Researcher: The target is a DUF3168 domain-containing protein, and the binder is an 88-residue helical minibinder.

Target sequence: MFKSVSDELFGFFSGLSDFNAVMKREVDGNDKTFLFPIVALEGNTLPLTTYYLGERTPDTKDRSQLNLVVIFWFDQSSYDACCAFADVMVNKIDEKYNFLSASIDYNEESFTYSAMVSFNLL

Starting binder: SELMREIFTFLDQVKKFFSAARGAGDLADALREASRRLREARPSERADIIDDTRRELARLAKSKPAEIREVHAIVDDESERFARRLRQ

This is the structural model for those sequences.
């Protein structure tokens, strides 16, 4: 179930032109989609996207709610791009899944902006 | 310095996942503490801090659901690689 849902979500994002405009680019002559489940391992450049499935916060008792969490990672020079992309993507994803929350964080050790957005899948 | 940026990026990605996952807040806390220790550490201490963190995460992960344990396995593999790179 998690693998098939994860594969479906990968297909969904990689089919969005607004997503691909930022997250799809050529690496060594090949198109690569910078979309990774949970963590982006070694050697990947920003911007990139990670995503995972989870339940709502620990204080919820509604187990019928399955959440999609998507995080957009941008370098320190790209705050405006991060905000604009998050806005576009929230609107696009909300067409299919109910929007729950969004926030932007800056990590001073890695010099990255991260926009975390979450949606209800059911 | 580039290696340390990679390490901090990785830790932030994992921390955000565990912070959002039900029942994984203690794992996120351990990663937050690891980030604090690494920020203050001398270069010679960094690999040991990573290994200490790996042991703490392994202890905490034993009682977690299968999904969390699978992610922990990925985190542990990557953390071991970072510790190895720091020691060379």
């Amino acid at each position: 179930m998690f693998k098939s849902v994860s594969d479906e979500l990968f297909g969904f994002f990689s089919g969005l032109s607004d997503f691909n405009a930022v997250m799809k680019r050529e690496v060594d002559g090949n198109d690569k989609t910078f979309l990774f489940p949970i963590v982006a391992l070694e050697g990947n450049t920003l911007p990139l996207t990670t995503y995972y499935l989870g339940e709502r916060t620990p204080d919820t008792k509604d187990r019928s709610q399955l959440n999609l969490v998507v995080i957009f990672w941008f370098d320190q020079s790209s705050y405006d791009a991060c905000c604009a992309f998050a806005d576009v993507m929230v609107n696009k994803i909300d067409e299919k899944y109910n929007f729950l929350s969004a926030s932007i964080d800056y990590n001073e050790e890695s010099f990255t902006y991260s926009a975390m957005v979450s949606f209800n899948l059911l | 310095s580039e290696l340390m940026r990679e390490i901090f990026t990785f830790l932030d990605q994992v921390k955000k996942f565990f912070s959002a996952a039900r029942g994984a807040g203690d794992l996120a806390d351990a990663l937050r503490e690891a980030s604090r220790r690494l920020r203050e550490a001398r270069p010679s201490e960094r690999a040991d801090i990573i290994d200490d963190t790996r042991r703490e995460l392994a202890r905490l992960a034993k009682s977690k659901p299968a999904e969390i344990r699978e992610v922990h396995a990925i985190v542990d593999d990557e953390s071991e690689r970072f510790a190895r790179r720091l020691r060379q």

What is the site like?

Modeller: Its strands and loops mix hydrophobic side chains with acidic ones. The structures are computed, and every binding outcome is estimated from them rather than measured.

Researcher: What does p.Glu67Trp + p.Val71Leu do? In binder helix 4, Glu67 touches target Phe2, and Val71 touches target Ile38.

Modeller: This candidate is predicted to bind more weakly than the start, which remains the running best. Leu71 keeps its contact, but Trp67 leaves Phe2 and only grazes target Glu55. Either mutation could be responsible.

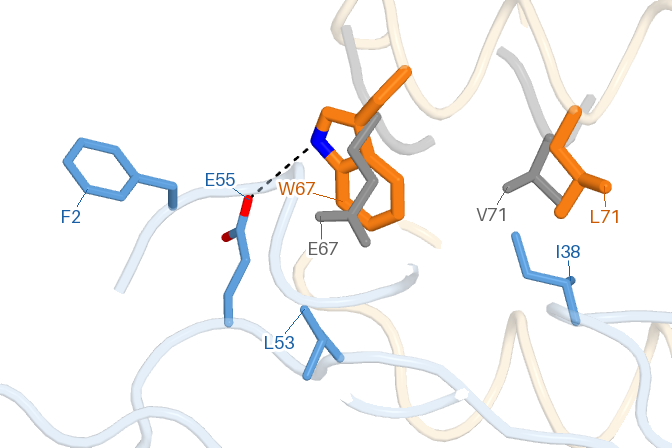
p.Glu67Trp + p.Val71Leu, with old side chains gray, new ones orange, and target Phe2, Ile38, Leu53 and Glu55 blue. These views use one predicted model apiece and draw its polar contacts as dashes; the text goes by what most predictions agree on, which may be fewer bonds.

Researcher: And p.Arg5Met + p.Asp12Ser, in helix 1? Arg5 rests on target Phe111; Asp12 touches target Trp73 and hydrogen-bonds to Asn107.

Modeller: The pair is predicted to bind far more weakly. Those interactions survive, but serine no longer packs against Asn107, and binder Lys16 loses target Met116. Looser packing may contribute.

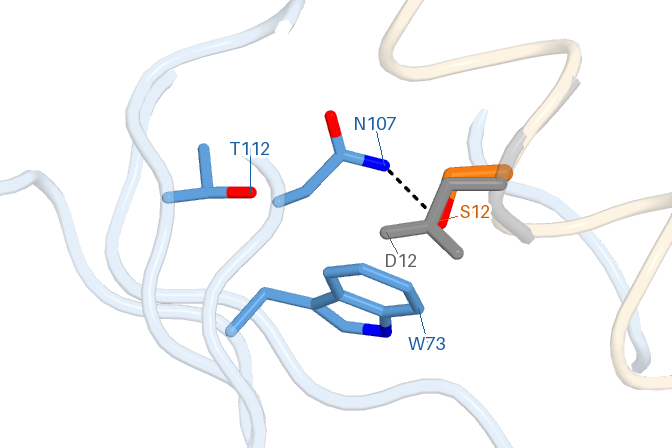
p.Asp12Ser beside target Trp73, Asn107 and Thr112.

Researcher: What about p.Ala21Gln + p.Glu78Met? Loop residue Ala21 has no stable partner, while Glu78, in helix 4, lies against target Leu41 near Glu42.

Modeller: Predicted to bind far more tightly, this becomes the running best, so both mutations carry forward. Gln21 hydrogen-bonds to the target's Leu53 backbone, and Met78 covers target Val39 and Leu41. Binder Val14 also reaches Val39, and binder Ala20 gains a backbone hydrogen bond with target Glu55. New bonds and less charge repulsion could both help.

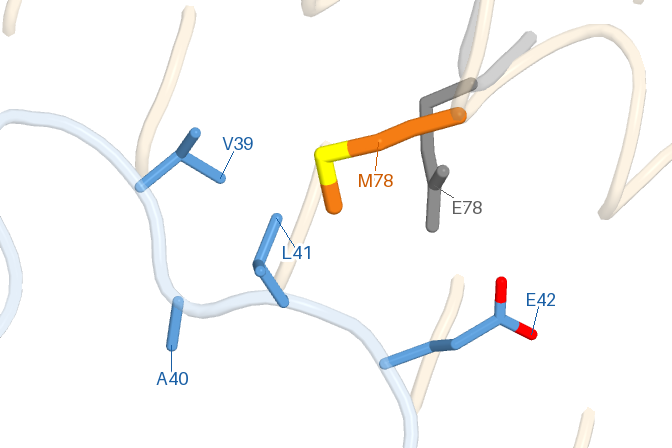
p.Glu78Met beside target Val39, Leu41 and Glu42.

Researcher: How does p.Gln13Trp fare? In helix 1, Gln13 touches target Val39 and Trp73 and hydrogen-bonds to the Ala40 backbone.

Modeller: It is predicted to bind far more weakly than the running best. Tryptophan contacts target Val39, Ala40, Leu48 and Trp73, but the hydrogen bond disappears. Extra hydrophobic surface apparently cannot replace the amide's fit.

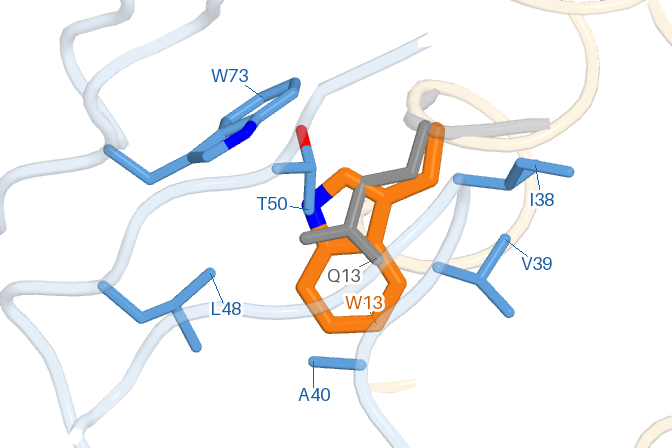
p.Gln13Trp among target Val39, Ala40, Leu48 and Trp73.

Researcher: And p.Arg5Ile + p.Gln13Trp, which also replaces the arginine lying on target Phe111?

Modeller: This too is predicted to bind far more weakly. The binder cannot be placed reliably, so contacts offer no explanation.

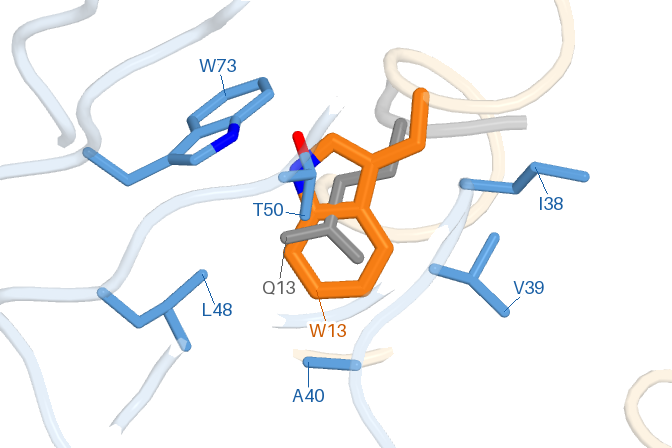
p.Gln13Trp near target Val39, Ala40 and Trp73.

Researcher: What of p.Ala20Gln? Ala20 ends helix 1, its backbone bonded to that of target Glu55.

Modeller: Predicted binding is about unchanged, and alanine stays. Glutamine keeps the bond, which needs no particular side chain, and touches target Tyr52 without evident benefit.

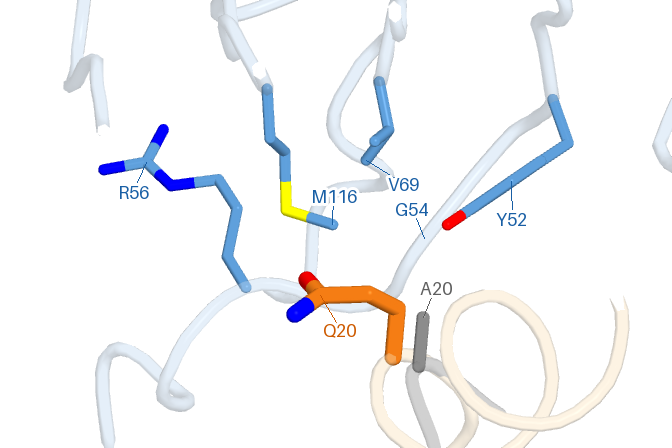
p.Ala20Gln near target Tyr52, Gly54 and Arg56.

Researcher: Consider p.Gln21Val + p.Arg39Thr. Gln21 bonds to the target's Leu53 backbone, and Arg39, in helix 2, forms a salt bridge with target Glu109.

Modeller: That candidate is predicted to bind more weakly. Val21 has no lasting contact, and Thr39 only brushes Glu109. Either lost polar interaction could account for it.

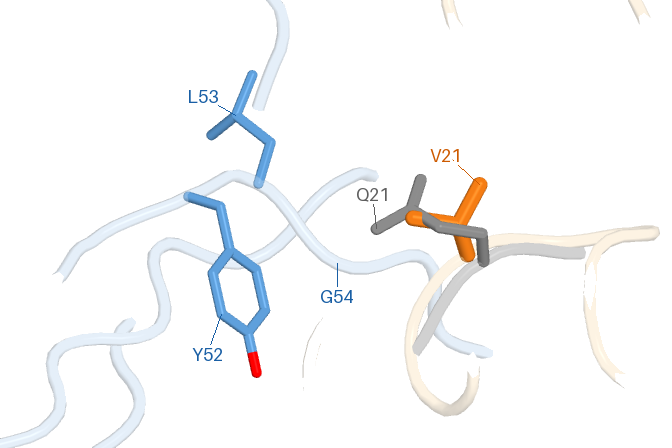
p.Gln21Val beside target Tyr52, Leu53 and Gly54.

Researcher: And p.Phe8Tyr? Phe8, in helix 1, leans on target loop residues Glu109 and Ser110.

Modeller: It is predicted to bind about as tightly, so phenylalanine stays. Tyrosine meets the same residues, and its hydroxyl seems to add little.

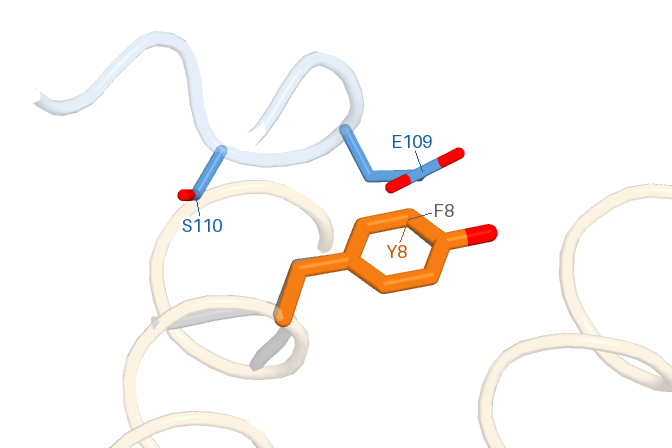
p.Phe8Tyr beside target Glu109 and Ser110.

Researcher: What about p.Asp12Arg + p.Ala20Leu? Asp12 bonds to target Asn107 near the similarly charged Asp105, and Ala20 has its backbone bond to target Glu55.

Modeller: With both, the binder is predicted to bind far more weakly. No dependable arrangement of the complex emerges, leaving the cause open.

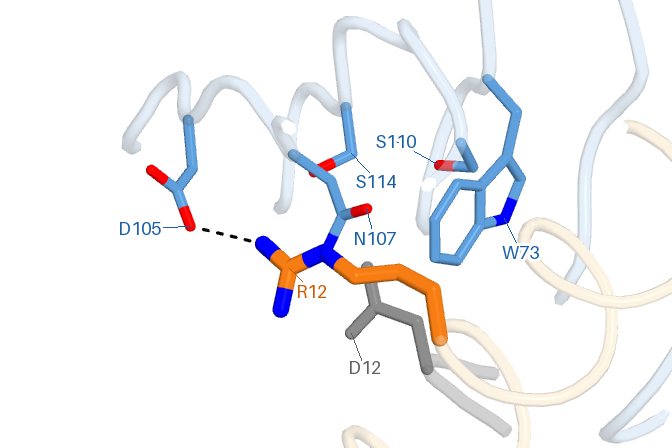
p.Asp12Arg near target Trp73, Asp105 and Asn107.

Researcher: How about p.Gln13Lys, replacing the amide bonded to the target's Ala40 backbone?

Modeller: This version is predicted to bind far more weakly. Lysine touches target Val39, Thr50 and Trp73 but, like tryptophan, misses the hydrogen bond, suggesting that bond matters. Placing a charge among hydrophobic neighbours may cost something too.

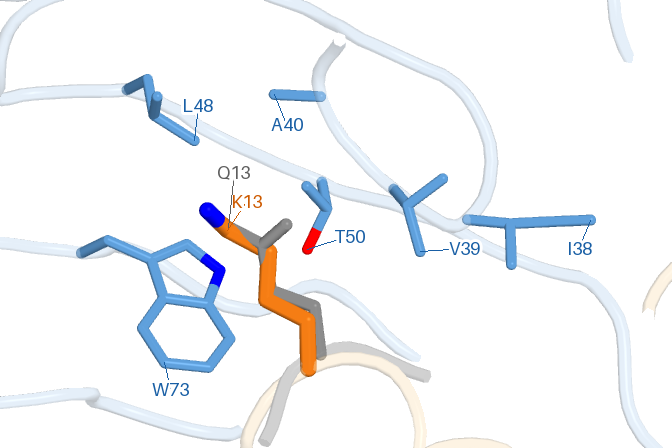
p.Gln13Lys among target Val39, Ala40, Thr50 and Trp73.

Researcher: And p.Asp12Ser alone, where aspartate meets target Trp73 and Asn107?

Modeller: The candidate is predicted to bind far more weakly. Serine keeps Trp73 but here loses the Asn107 bond, and binder Lys16 loses its salt bridge to target Asp105. Since the earlier serine candidate kept the Asn107 bond, aspartate probably does more, perhaps positioning Lys16 one helical turn away.

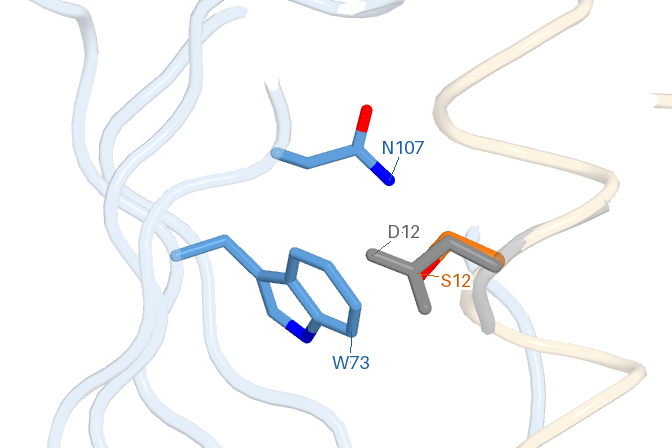
p.Asp12Ser beside target Trp73 and Asn107.

Researcher: What happens with p.Asp12Arg + p.Glu67Ala? Asp12 sits near target Asp105, and Glu67 now only skims target Met1 and Phe2.

Modeller: It is predicted to bind far more weakly. Ala67 makes no regular contact. Arg12 forms a salt bridge with Asp105 but lacks the Asn107 bond, while binder Lys16 loses target Asp105 and Met116. Arginine may displace the lysine, though this pair cannot isolate its effect.

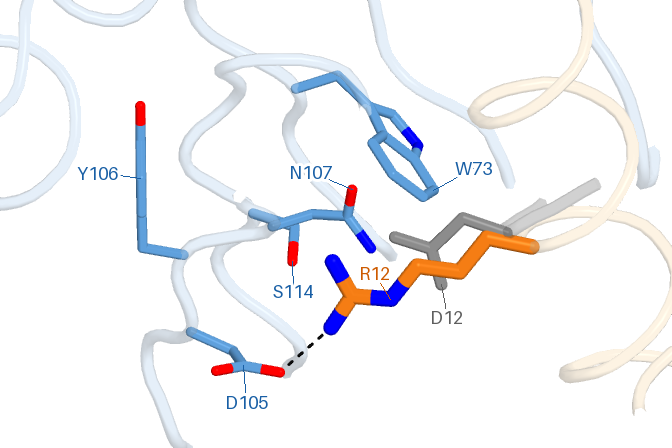
p.Asp12Arg among target Trp73, Asp105 and Asn107.

Researcher: And p.Lys16Ile? Besides bridging to Asp105, Lys16 lies across target Ile71, Trp73 and Met116, and its backbone hydrogen-bonds to target Tyr52.

Modeller: The isoleucine candidate is predicted to bind far more weakly. Hydrophobic contacts persist, but the bridge and hydrogen bond go, as do the bonds from binder Ala20 and Gln21. Lysine likely suits this spot by combining a nonpolar stem with a charged tip.

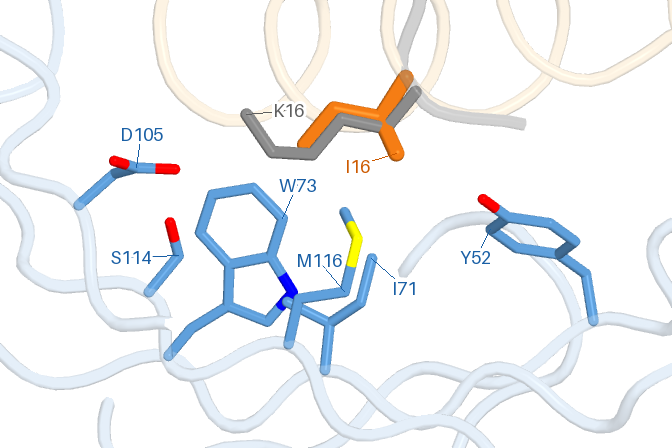
p.Lys16Ile among target Tyr52, Ile71, Trp73, Asp105 and Met116.

Researcher: What does p.Glu6Ser do? Glu6, in helix 1, scarcely reaches target Glu42 and Gly43.

Modeller: Predicted binding hardly moves, and glutamate stays. Serine still grazes Glu42. Binder Arg81 loses its salt bridge to Glu42, and binder Val14 its contact with Val39, so both seem dispensable.

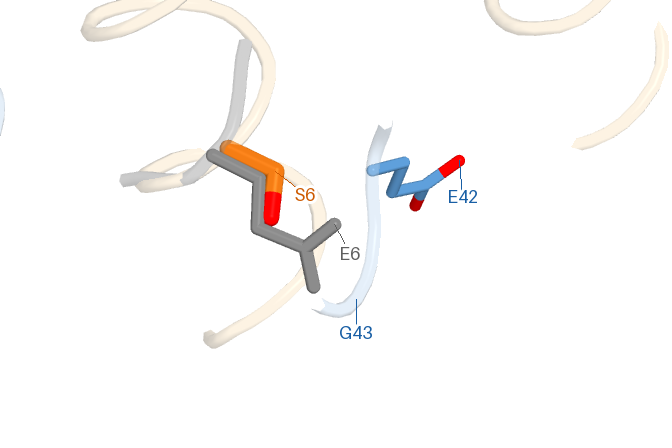
p.Glu6Ser near target Glu42 and Gly43.

Researcher: And p.Phe17His + p.Glu67Met? Phe17, in helix 1, sits against target Ile38 and Tyr52; Glu67 skims the target's N-terminus.

Modeller: This combination is predicted to bind far more weakly. His17 keeps both neighbours and Met67 rests on target Phe2, though binder Ala20 loses its backbone bond. Polar histidine may suit that hydrophobic patch poorly, but the two effects are not separated.

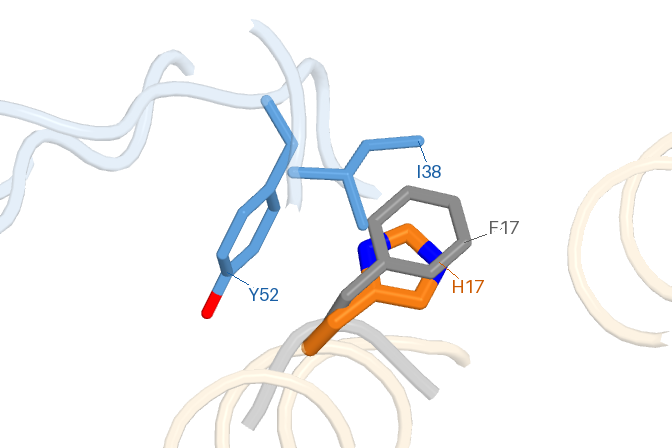
p.Phe17His beside target Ile38 and Tyr52.

Researcher: What about p.Gln21Arg, at the loop residue bonded to the target's Leu53 backbone?

Modeller: It is predicted to bind more weakly. Arginine keeps that bond and adds contact with target Glu55, to which binder Arg22 also gains a hydrogen bond. The contacts do not explain the decline.

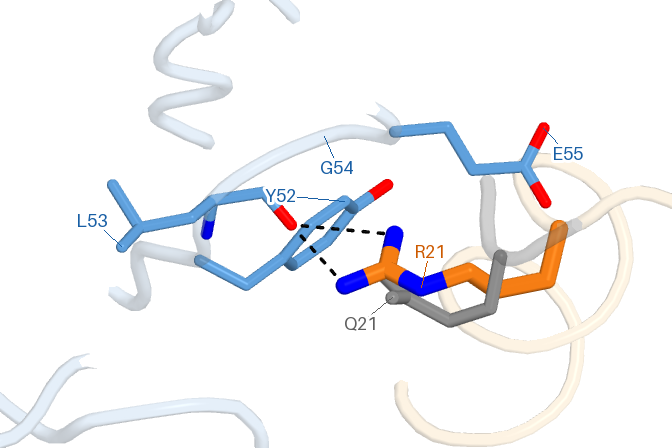
p.Gln21Arg near target Leu53 and Glu55.

Researcher: And p.Phe8His, changing the ring against target Glu109 and Ser110?

Modeller: The candidate is predicted to bind about equally well, and the running best stands. Histidine keeps both contacts, suggesting this polar loop accepts various rings.

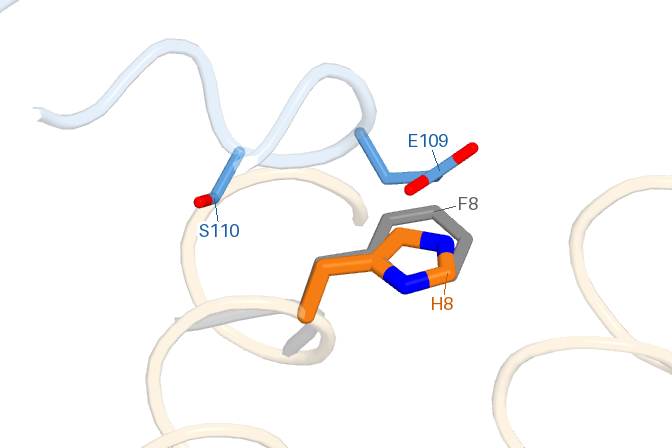
p.Phe8His beside target Glu109 and Ser110.

Researcher: How does p.Met78Ile + p.Arg85Lys fare, in helix 4? Met78 spans target Val39 and Leu41, and Arg85 forms a salt bridge with target Glu42.

Modeller: That pair is predicted to bind more weakly. Ile78 retains only Leu41, and Lys85 hardly reaches Glu42. Shorter reach at either position may be the cause.

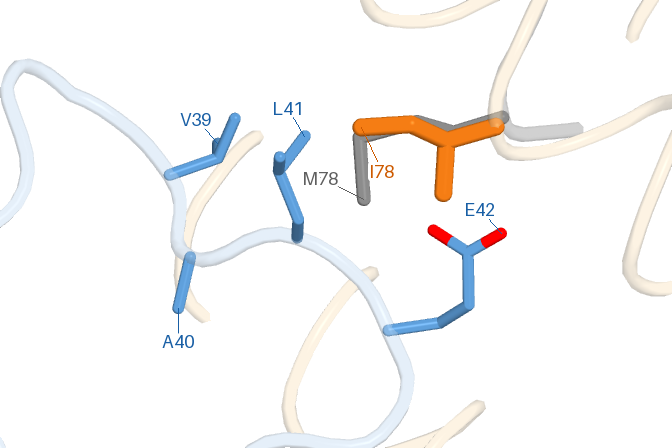
p.Met78Ile beside target Val39, Leu41 and Glu42.

Researcher: And p.Thr9Phe? Thr9, in helix 1, lightly brushes target Trp73, Ser110 and Thr112.

Modeller: This is predicted to bind more tightly and becomes the running best. Phe9 nestles against target Leu46, Leu48, Trp73 and Thr112, probably filling a hydrophobic hollow that threonine leaves open. The gain comes even though binder Val14 and Met78 lose target Val39.

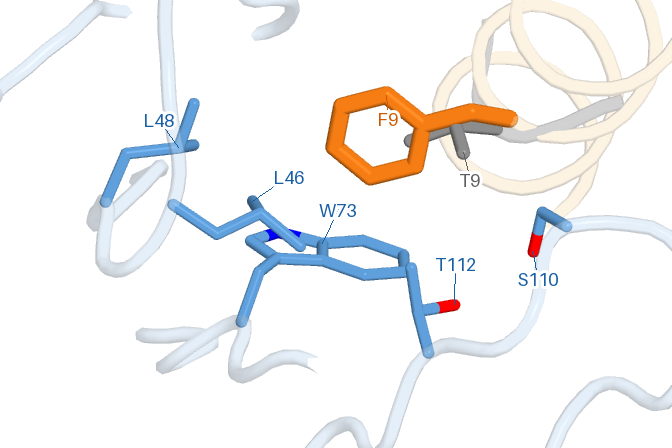
p.Thr9Phe among target Leu46, Leu48, Trp73 and Thr112.

Researcher: Which candidate is best overall?

Modeller: The one carrying p.Thr9Phe + p.Ala21Gln + p.Glu78Met, which is predicted to bind far more tightly than the start, in a confidently modelled complex.

Its sequence: SELMREIFFFLDQVKKFFSAQRGAGDLADALREASRRLREARPSERADIIDDTRRELARLAKSKPAEIREVHAIVDDMSERFARRLRQ

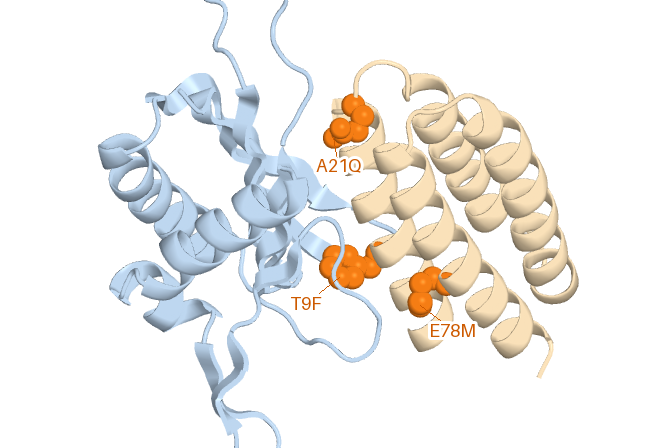
The final complex, with target pale blue, binder pale orange, and side chains differing from the start as orange spheres.

Researcher: What does this target want from a binder?

Modeller: The predictions favor an interface carried by binder helix 1 around target Trp73: a large hydrophobic ring at position 9, aspartate at 12, glutamine at 13 for the Ala40 backbone, and lysine at 16 for Asp105. In the binder loop, they prefer glutamine at 21 to arginine. Paired mutations more tentatively support the binder's Phe17 and Met78 on hydrophobic patches, and its Arg39 and Arg85 opposite glutamates.

Binder positions 6, 8 and 20 tolerate the single mutations tried. Avoid trading the polar side chains at 12, 13 and 16 for bulk or a different charge, even when the replacement makes new contacts.